Designing a nanobody against ribosomal protein bL21

The target is bL21, a protein of the large ribosomal subunit, from Deinococcus geothermalis. The site of interest is formed mostly by beta strands, with a neighboring loop and a little helix, and it mixes greasy side chains with polar ones.

Target sequence: MFAIIQSGGKQYRVQEGDVVRVETLKGEAGDKLELKPILVGGNDTLLGDEAARFTVNAEIVEHGLGKKIYIRKYKSGIQYRRRNGHRQPYTAIRITSIA

Starting nanobody: EVQLVESGGGLVQPGGSLRLSCAASDYKISPFITGWYRQAPGKGREFVAAILSDGMTVYADSVKGRFTISRDNSKNTVYLQMNSLRAEDTAVYYCAAFVFTPDYKSYWGQGTQVTVSS

Computed backbone of the complex, before any changes:
């Protein structure tokens, strides 16, 4: 059984036991979350309000910073592009159940 | 407001192919999931395939390897390519779109008949 959840405007395919890095969430490590799936897959696949009857239970594992990336900046009339290092903040969650 | 129009159904022999189309009439609302369901006479509605806004696809086990869902963003159209059709695929095929809103709105087409018969 798997689910697709939406968090922070992004979609994630998850199964019980997965650790997934999502857009930052409020809370501390150990805090429990209930997430509403947009799709639940298995022997049958459920969408919409049928999927919404399920709950994806998760637990916050950590907050952290991802891999360093370069952010492009452009300004009208400027010939040089500034390169800034940036690490995308994330919250890692463990999927504890889908039910 | 949003209307989904299915087309491409018909009568086909076992082993044949059909391509279904689902065109959206209201391009101001962008669904995050578009999918296909089917309903055979006297049976419940069954999931077939879906495509998510990021291009991820999901298939029912009964159609994996035979059906392919795809999307043409320039035409606001989702396709279901059905190959190696079997008598058990006979059903009315419905297109559905699921829009992320506070009320979790869903939209359904009128259905198109697919009949697989020798």
């Amino acid at each position: 059984m798997f689910a697709i959840i939406q968090s922070g405007g992004k979609q994630y395919r998850v199964q019980e036991g997965d650790v997934v890095r999502v857009e930052t969430l409020k809370g501390e490590a150990g805090d429990k979350l209930e997430l509403k799936p947009i799709l639940v897959g298995g022997n049958d696949t459920l969408l919409g309000d049928e999927a919404a009857r399920f709950t994806v239970n998760a637990e916050i594992v950590e907050h952290g910073l991802g891999k360093k990336i370069y952010i492009r900046k452009y300004k009208s009339g400027i010939q040089y592009r500034r390169r800034n290092g940036h690490r995308q903040p994330y919250t890692a969650i463990r999927i504890t159940s889908i039910a | 407001e949003v209307q989904l129009v299915e087309s491409g159904g018909g009568l086909v022999q076992p082993g044949g192919s059909l391509r279904l189309s689902c065109a959206a009439s209201d391009y101001k609302i962008s669904p995050f999931i578009t999918g296909w369901y089917r309903q055979a006479p006297g049976k419940g509605r069954e999931f077939v395939a879906a495509i998510l806004s990021d291009g991820m696809t999901v298939y029912a086990d009964s159609v994996k390897g035979r059906f392919t869902i795809s999307r043409d963003n320039s035409k606001n159209t989702v396709y279901l390519q059905m190959n190696s059709l079997r008598a058990e695929d006979t059903a009315v095929y419905y297109c559905a779109a699921f829009v992320f809103t506070p009320d979790y709105k869903s939209y359904w087409g009128q259905g198109t008949q697919v009949t697989v018969s020798s």

All the structures and outcomes here come from computation, and none has been checked at the bench. Residues are numbered sequentially along each chain, with no antibody scheme, and CDR1, CDR2 and CDR3 are the nanobody's binding loops. Every mutation is in the nanobody, and each step is compared with the parent sequence, the best design up to that point. The starting nanobody has no reliably predicted position on the target.

1. What does I33L, in CDR1, do for the starting nanobody? Predicted binding is about the same. Leucine is an isomer of isoleucine, equally greasy but branched differently, and neither version can be placed on the target with confidence. The parent sequence stays.

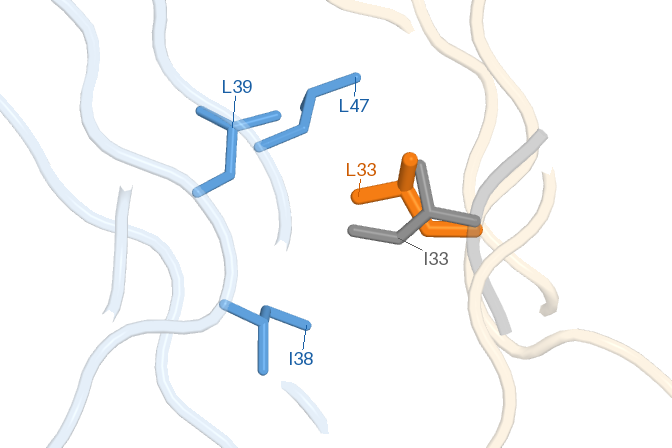
I33L beside target I38, L39 and L47, with the old side chain gray, the new one orange and target residues blue, as in all the close-ups. Only one of the repeated predictions is pictured each time, with dashes for its possible hydrogen bonds; a bond that most other predictions lack is treated as absent in the text.

2. How about F32I in CDR1, L52F and D54I in CDR2, and F100R in CDR3? This combination is expected to be a weaker binder, and it is dropped. It moves aromatic bulk around and changes the charge, but with no dependable complex before or after, there are no contacts to explain the decline.

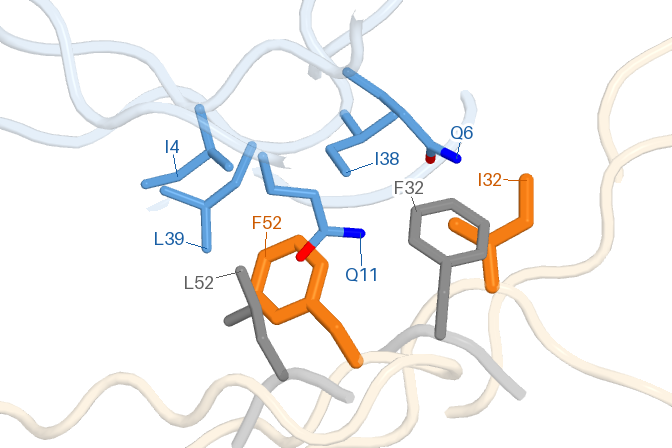
L52F and F32I, with target I4, Q6, Q11, I38 and L39.

3. What follows from F32D and I33L in CDR1, M56Y in CDR2 and F98Y in CDR3? The result is expected to be a stronger binder and becomes the parent sequence. A defined interface appears: D32 makes a backbone hydrogen bond to target Q11, and L33 rests on target L47. Y56 lies against the target's I4 and R13, and Y98 against its L47 and G48. Leucine and tyrosine rings plausibly suit these nonpolar surfaces, but no single mutation can take the credit, and I33L alone changed little.

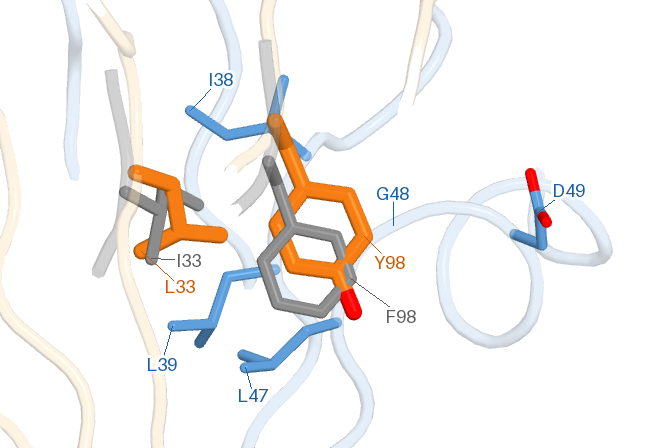
I33L and F98Y, with target I38, L39, L47, G48 and D49.

4. What happens with D32R in CDR1? We expect a much weaker binder. The aspartate's backbone bonded to target Q11, whereas with arginine the whole binding arrangement becomes uncertain. Arginine has the same backbone, so its length or positive charge is the likely cause. D32 stays.

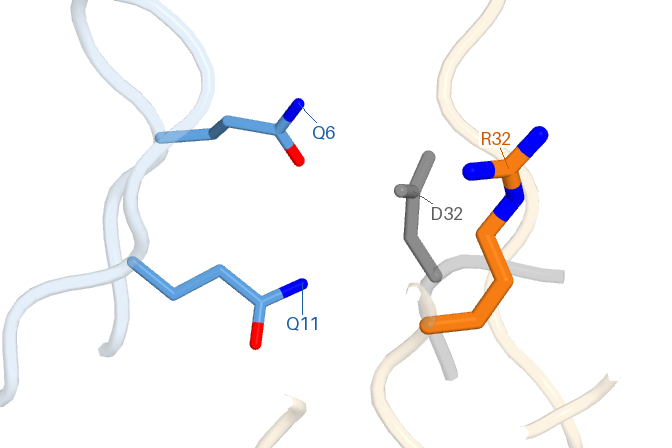
D32R, with target Q6 and Q11.

5. Suppose D32R comes with G35N in CDR1, Y56L in CDR2 and F100G in CDR3? Again the design is expected to bind far more weakly, and it is set aside. In the parent sequence, G35 grazes target L47, Y56 covers target I4 and R13, and F100 leans on target I38. The variant gives up both rings and has no reliable placement. Since D32R alone does as much, we learn little about the other three.

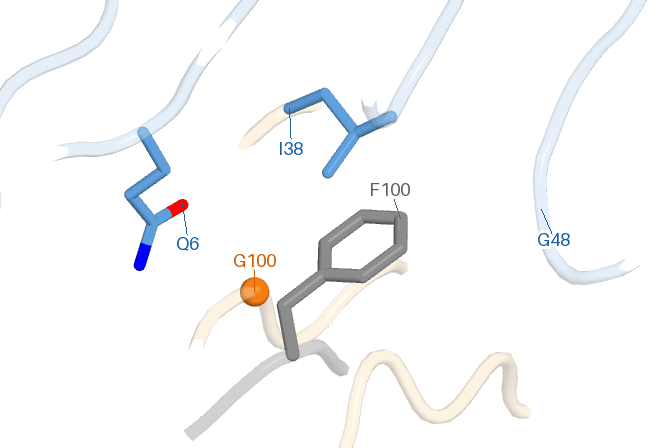
F100G, with target Q6, I38 and G48.

6. Where do S53L and V58E in CDR2, with Y98L and F100W in CDR3, take us? They give what is expected to be a much weaker binder, with no convincing complex. Leucine cannot make the side-chain hydrogen bond that serine offers target Q11, and glutamate puts a charge where V58 brushed target L39 and T45. The rings that met target L47, G48 and I38 are also replaced. Any of these could be responsible, and none is kept.

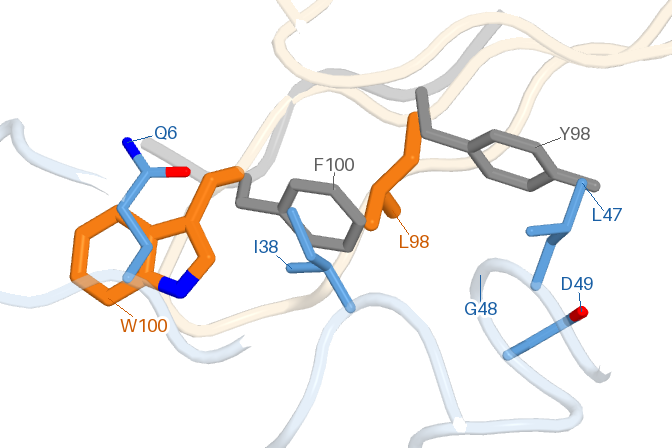
Y98L and F100W, with target Q6, I38, L47, G48 and D49.

7. What about L33I in CDR1, L52G and D54S in CDR2, and Y104R in CDR3? A weaker binder is expected, so the parent sequence stands. I33 still meets target L47 and adds L39. However, G52 and S54 only skim target Q11, losing L52's packing against the target's I4 and Q11 and D54's salt bridge to its R13. Y104 lay along target G48 and D49, hydrogen bonding to the latter, while R104 turns to the target's P37 backbone and A52. Together the losses seem to outweigh the gains.

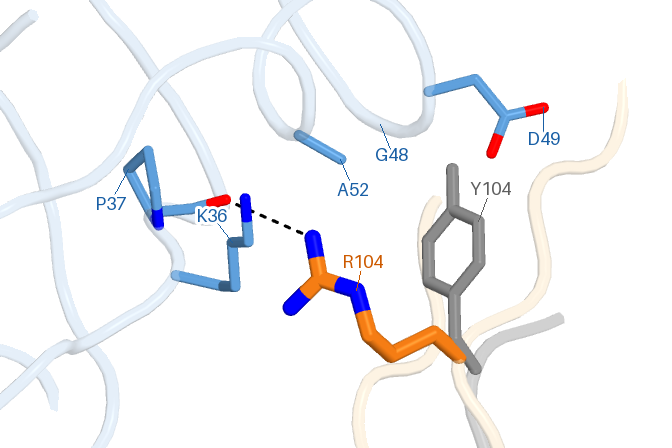
Y104R, with target K36, P37, G48, D49 and A52.

8. How does L33F in CDR1 fare? It is expected to be a far weaker binder and is discarded. Leucine sat against target L47, but with phenylalanine no trustworthy complex is predicted. Both are hydrophobic, which suggests that the larger, rigid ring does not fit.

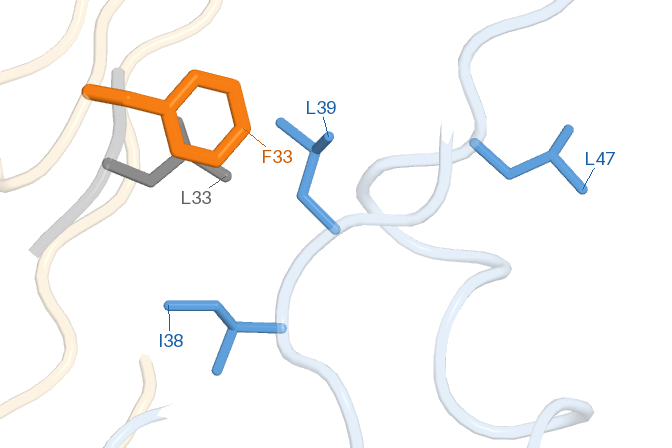
L33F, with target I38, L39 and L47.

9. What comes of T101D in CDR3? The expectation is a stronger binder, and the mutation joins the parent sequence. Threonine hardly reached target Q6, whereas aspartate hydrogen bonds to it, a carboxylate being a good acceptor for a glutamine amide. D32 also settles against target Q6, and V58 against target T45, so part of the gain may come from a closer overall fit.

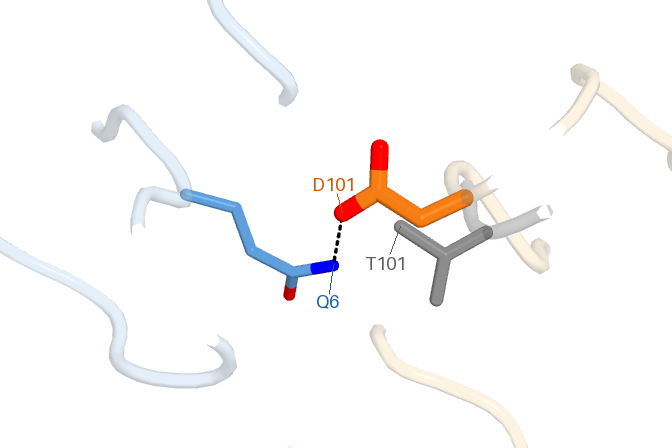
T101D, with target Q6.

10. What is the effect of L33W in CDR1? We expect a much weaker binder, and L33 stays. The leucine's contact with target L47 gives way to an uncertain placement of the whole nanobody. Tryptophan is larger still than phenylalanine, supporting the idea that room here is limited.

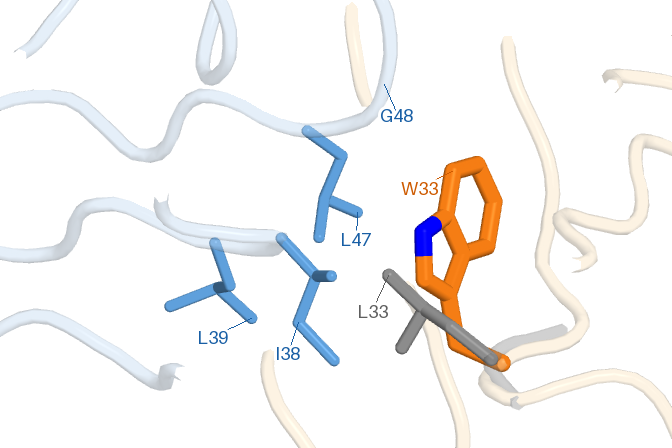
L33W, with target I38, L39, L47 and G48.

11. And D32Y, also in CDR1? This variant is expected to bind much more weakly and is not kept. By now D32 nestles against target Q6 and hydrogen bonds to it, besides its backbone bond to target Q11. With tyrosine, the complex is no longer well defined. Neutral tyrosine and positive arginine share this result, which points toward bulk or the loss of the carboxylate.

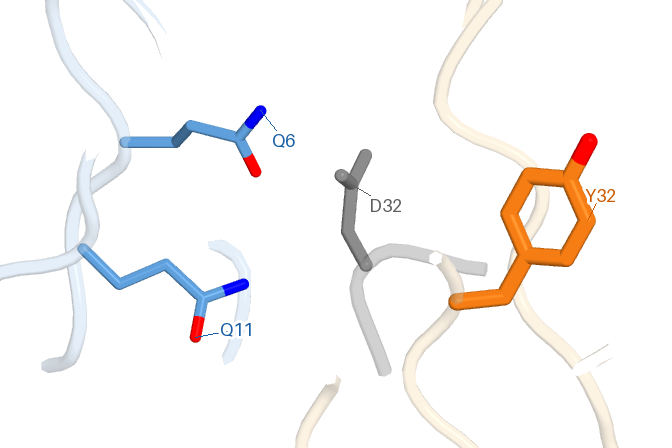
D32Y, with target Q6 and Q11.

12. What does S106E in CDR3 bring? It is expected to make a stronger binder and is carried forward. Serine had no consistent partner, while glutamate sits near target D49, where two negative charges should repel. V58 also loses its packing against target T45. The contacts do not explain this gain.

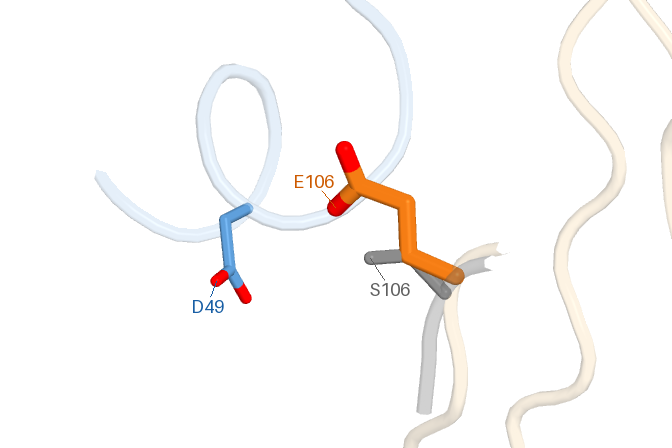
S106E, with target D49.

13. How does the design respond to L52T in CDR2? A stronger binder is expected, and this becomes the parent sequence. Threonine keeps leucine's contacts with target I4 and Q11 and adds a hydrogen bond to Q11. Nearby D54 gains packing and backbone hydrogen bonds with that same glutamine, although nanobody A50 loses contact with target L47. A smaller side chain with both a methyl and a hydroxyl probably lets the loop fit more closely.

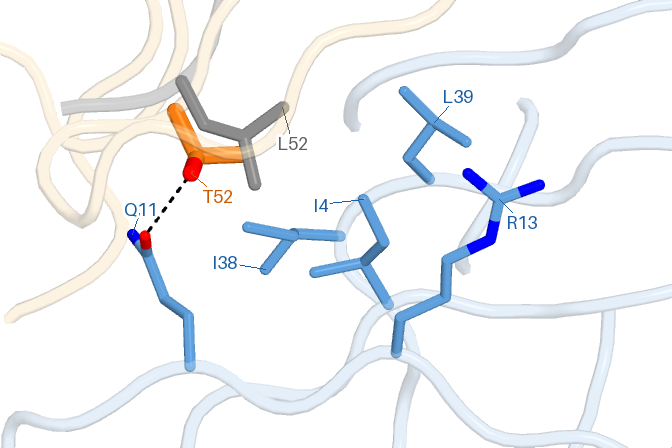
L52T, with target I4, Q11, R13, I38 and L39.

14. What if we combine D32T in CDR1, D54H in CDR2, and Y98F and Y104N in CDR3? The outcome is expected to be a weaker binder, and it is dropped. T32 keeps the backbone bond to target Q11 and touches target I38, but loses target Q6. H54 reaches the target's G9 backbone and K10, while T52 and S53 each lose a contact with its Q11. F98 covers target L47 and G48 as tyrosine did. N104 gives up Y104's packing and hydrogen bond around target G48 and D49, though E106 now bonds to the D49 backbone. The cost cannot be assigned to one mutation.

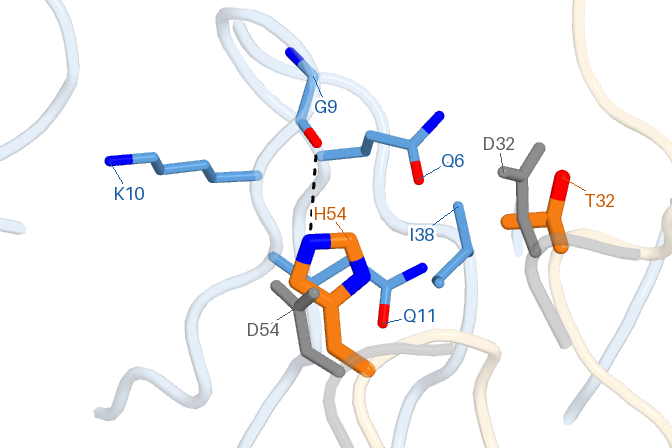
D54H and D32T, with target Q6, G9, K10, Q11 and I38.

15. What changes with Y56F in CDR2? Binding is expected to be essentially unchanged, so Y56 remains. Both rings lie across target I4, Q11, Y12 and R13, suggesting that the ring does the work and the hydroxyl adds little.

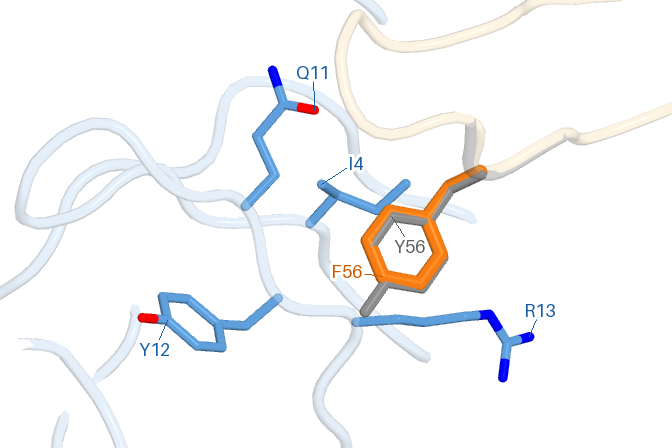
Y56F, with target I4, Q11, Y12 and R13.

16. How about D54L, in the same loop? It is expected to be a weaker binder, and D54 stays. Leucine lies against target K10 and Q11 and keeps its own backbone bond, but the hydrogen bond to Q11's backbone goes. As in the step with D54H, T52 and S53 each lose a contact with target Q11, and here Y56 also leaves target Y12. Aspartate appears to help seat the whole loop.

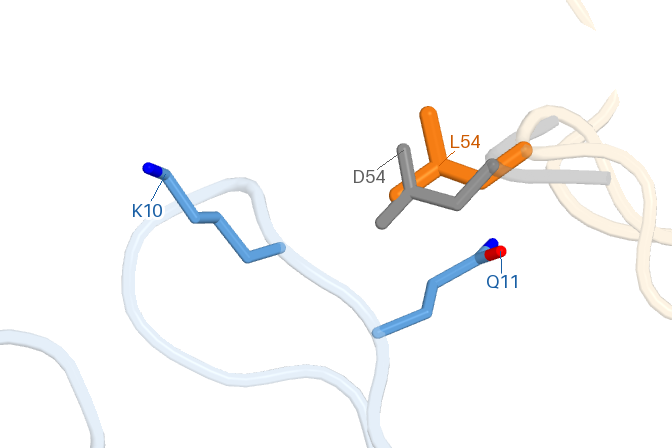
D54L, with target K10 and Q11.

17. What does Y98R in CDR3 do? A far weaker binder is expected, and the mutation is discarded. Tyrosine covered target L47 and G48, while arginine finds no lasting partner, and Y104 loses its bond to the backbone of target D49. A flexible, charged chain seems a poor substitute for a flat ring on this surface.

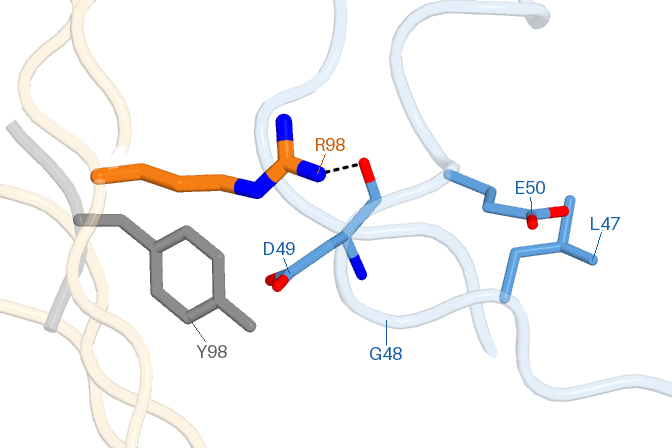
Y98R, with target L47, G48, D49 and E50.

18. What does L33F in CDR1 do in the present parent sequence? It is again expected to be a much weaker binder and is dropped. Leucine now touches both I38 and L47 of the target, and with phenylalanine the complex becomes uncertain. The gains elsewhere apparently do not make room for a ring.

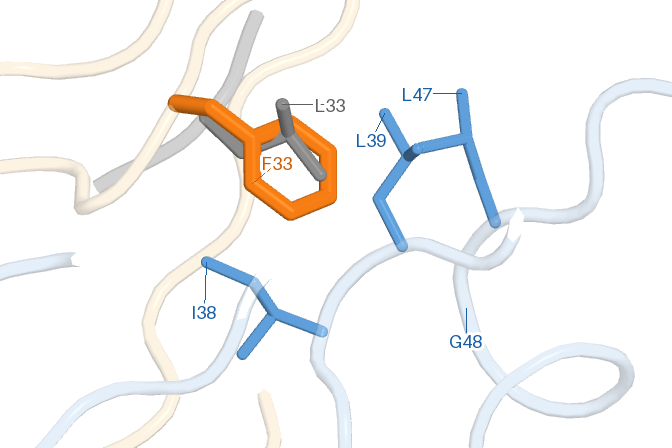
L33F, with target I38, L39, L47 and G48.

The best design is the one from step 13, carrying F32D, I33L, L52T, M56Y, F98Y, T101D and S106E. It has a confidently modelled interface and is expected to be a far stronger binder than the starting nanobody.

Final nanobody: EVQLVESGGGLVQPGGSLRLSCAASDYKISPDLTGWYRQAPGKGREFVAAITSDGYTVYADSVKGRFTISRDNSKNTVYLQMNSLRAEDTAVYYCAAYVFDPDYKEYWGQGTQVTVSS

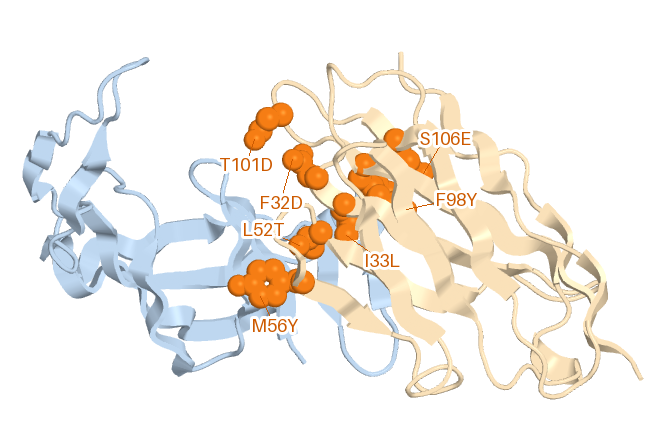
The whole final complex, with the target pale blue, the nanobody pale orange and the side chains that differ from the start as orange spheres.

So what does this target want? Around its two glutamines, the predictions favor small polar side chains: nanobody T52, S53 and D54 for target Q11, and D32 and D101 for target Q6. Beside target I38 and L47, they favor a medium aliphatic residue at nanobody position 33, with leucine the one retained.

They also favor rings over the surrounding surface: tyrosine or phenylalanine at nanobody position 56 across target I4 to R13, and Y98 over target L47 and G48. F100 covers target I38 and G48, and Y104 meets target G48 and D49, though neither was changed alone. V58 and the nanobody's framework F47 complete the packing, against the target's F2 and L39 and its T45 and L47, respectively. Glutamate is favored over serine at nanobody position 106, for no clear structural reason.

In the nanobody, the predictions argue against arginine or tyrosine at 32, phenylalanine or tryptophan at 33, leucine at 54 and arginine at 98.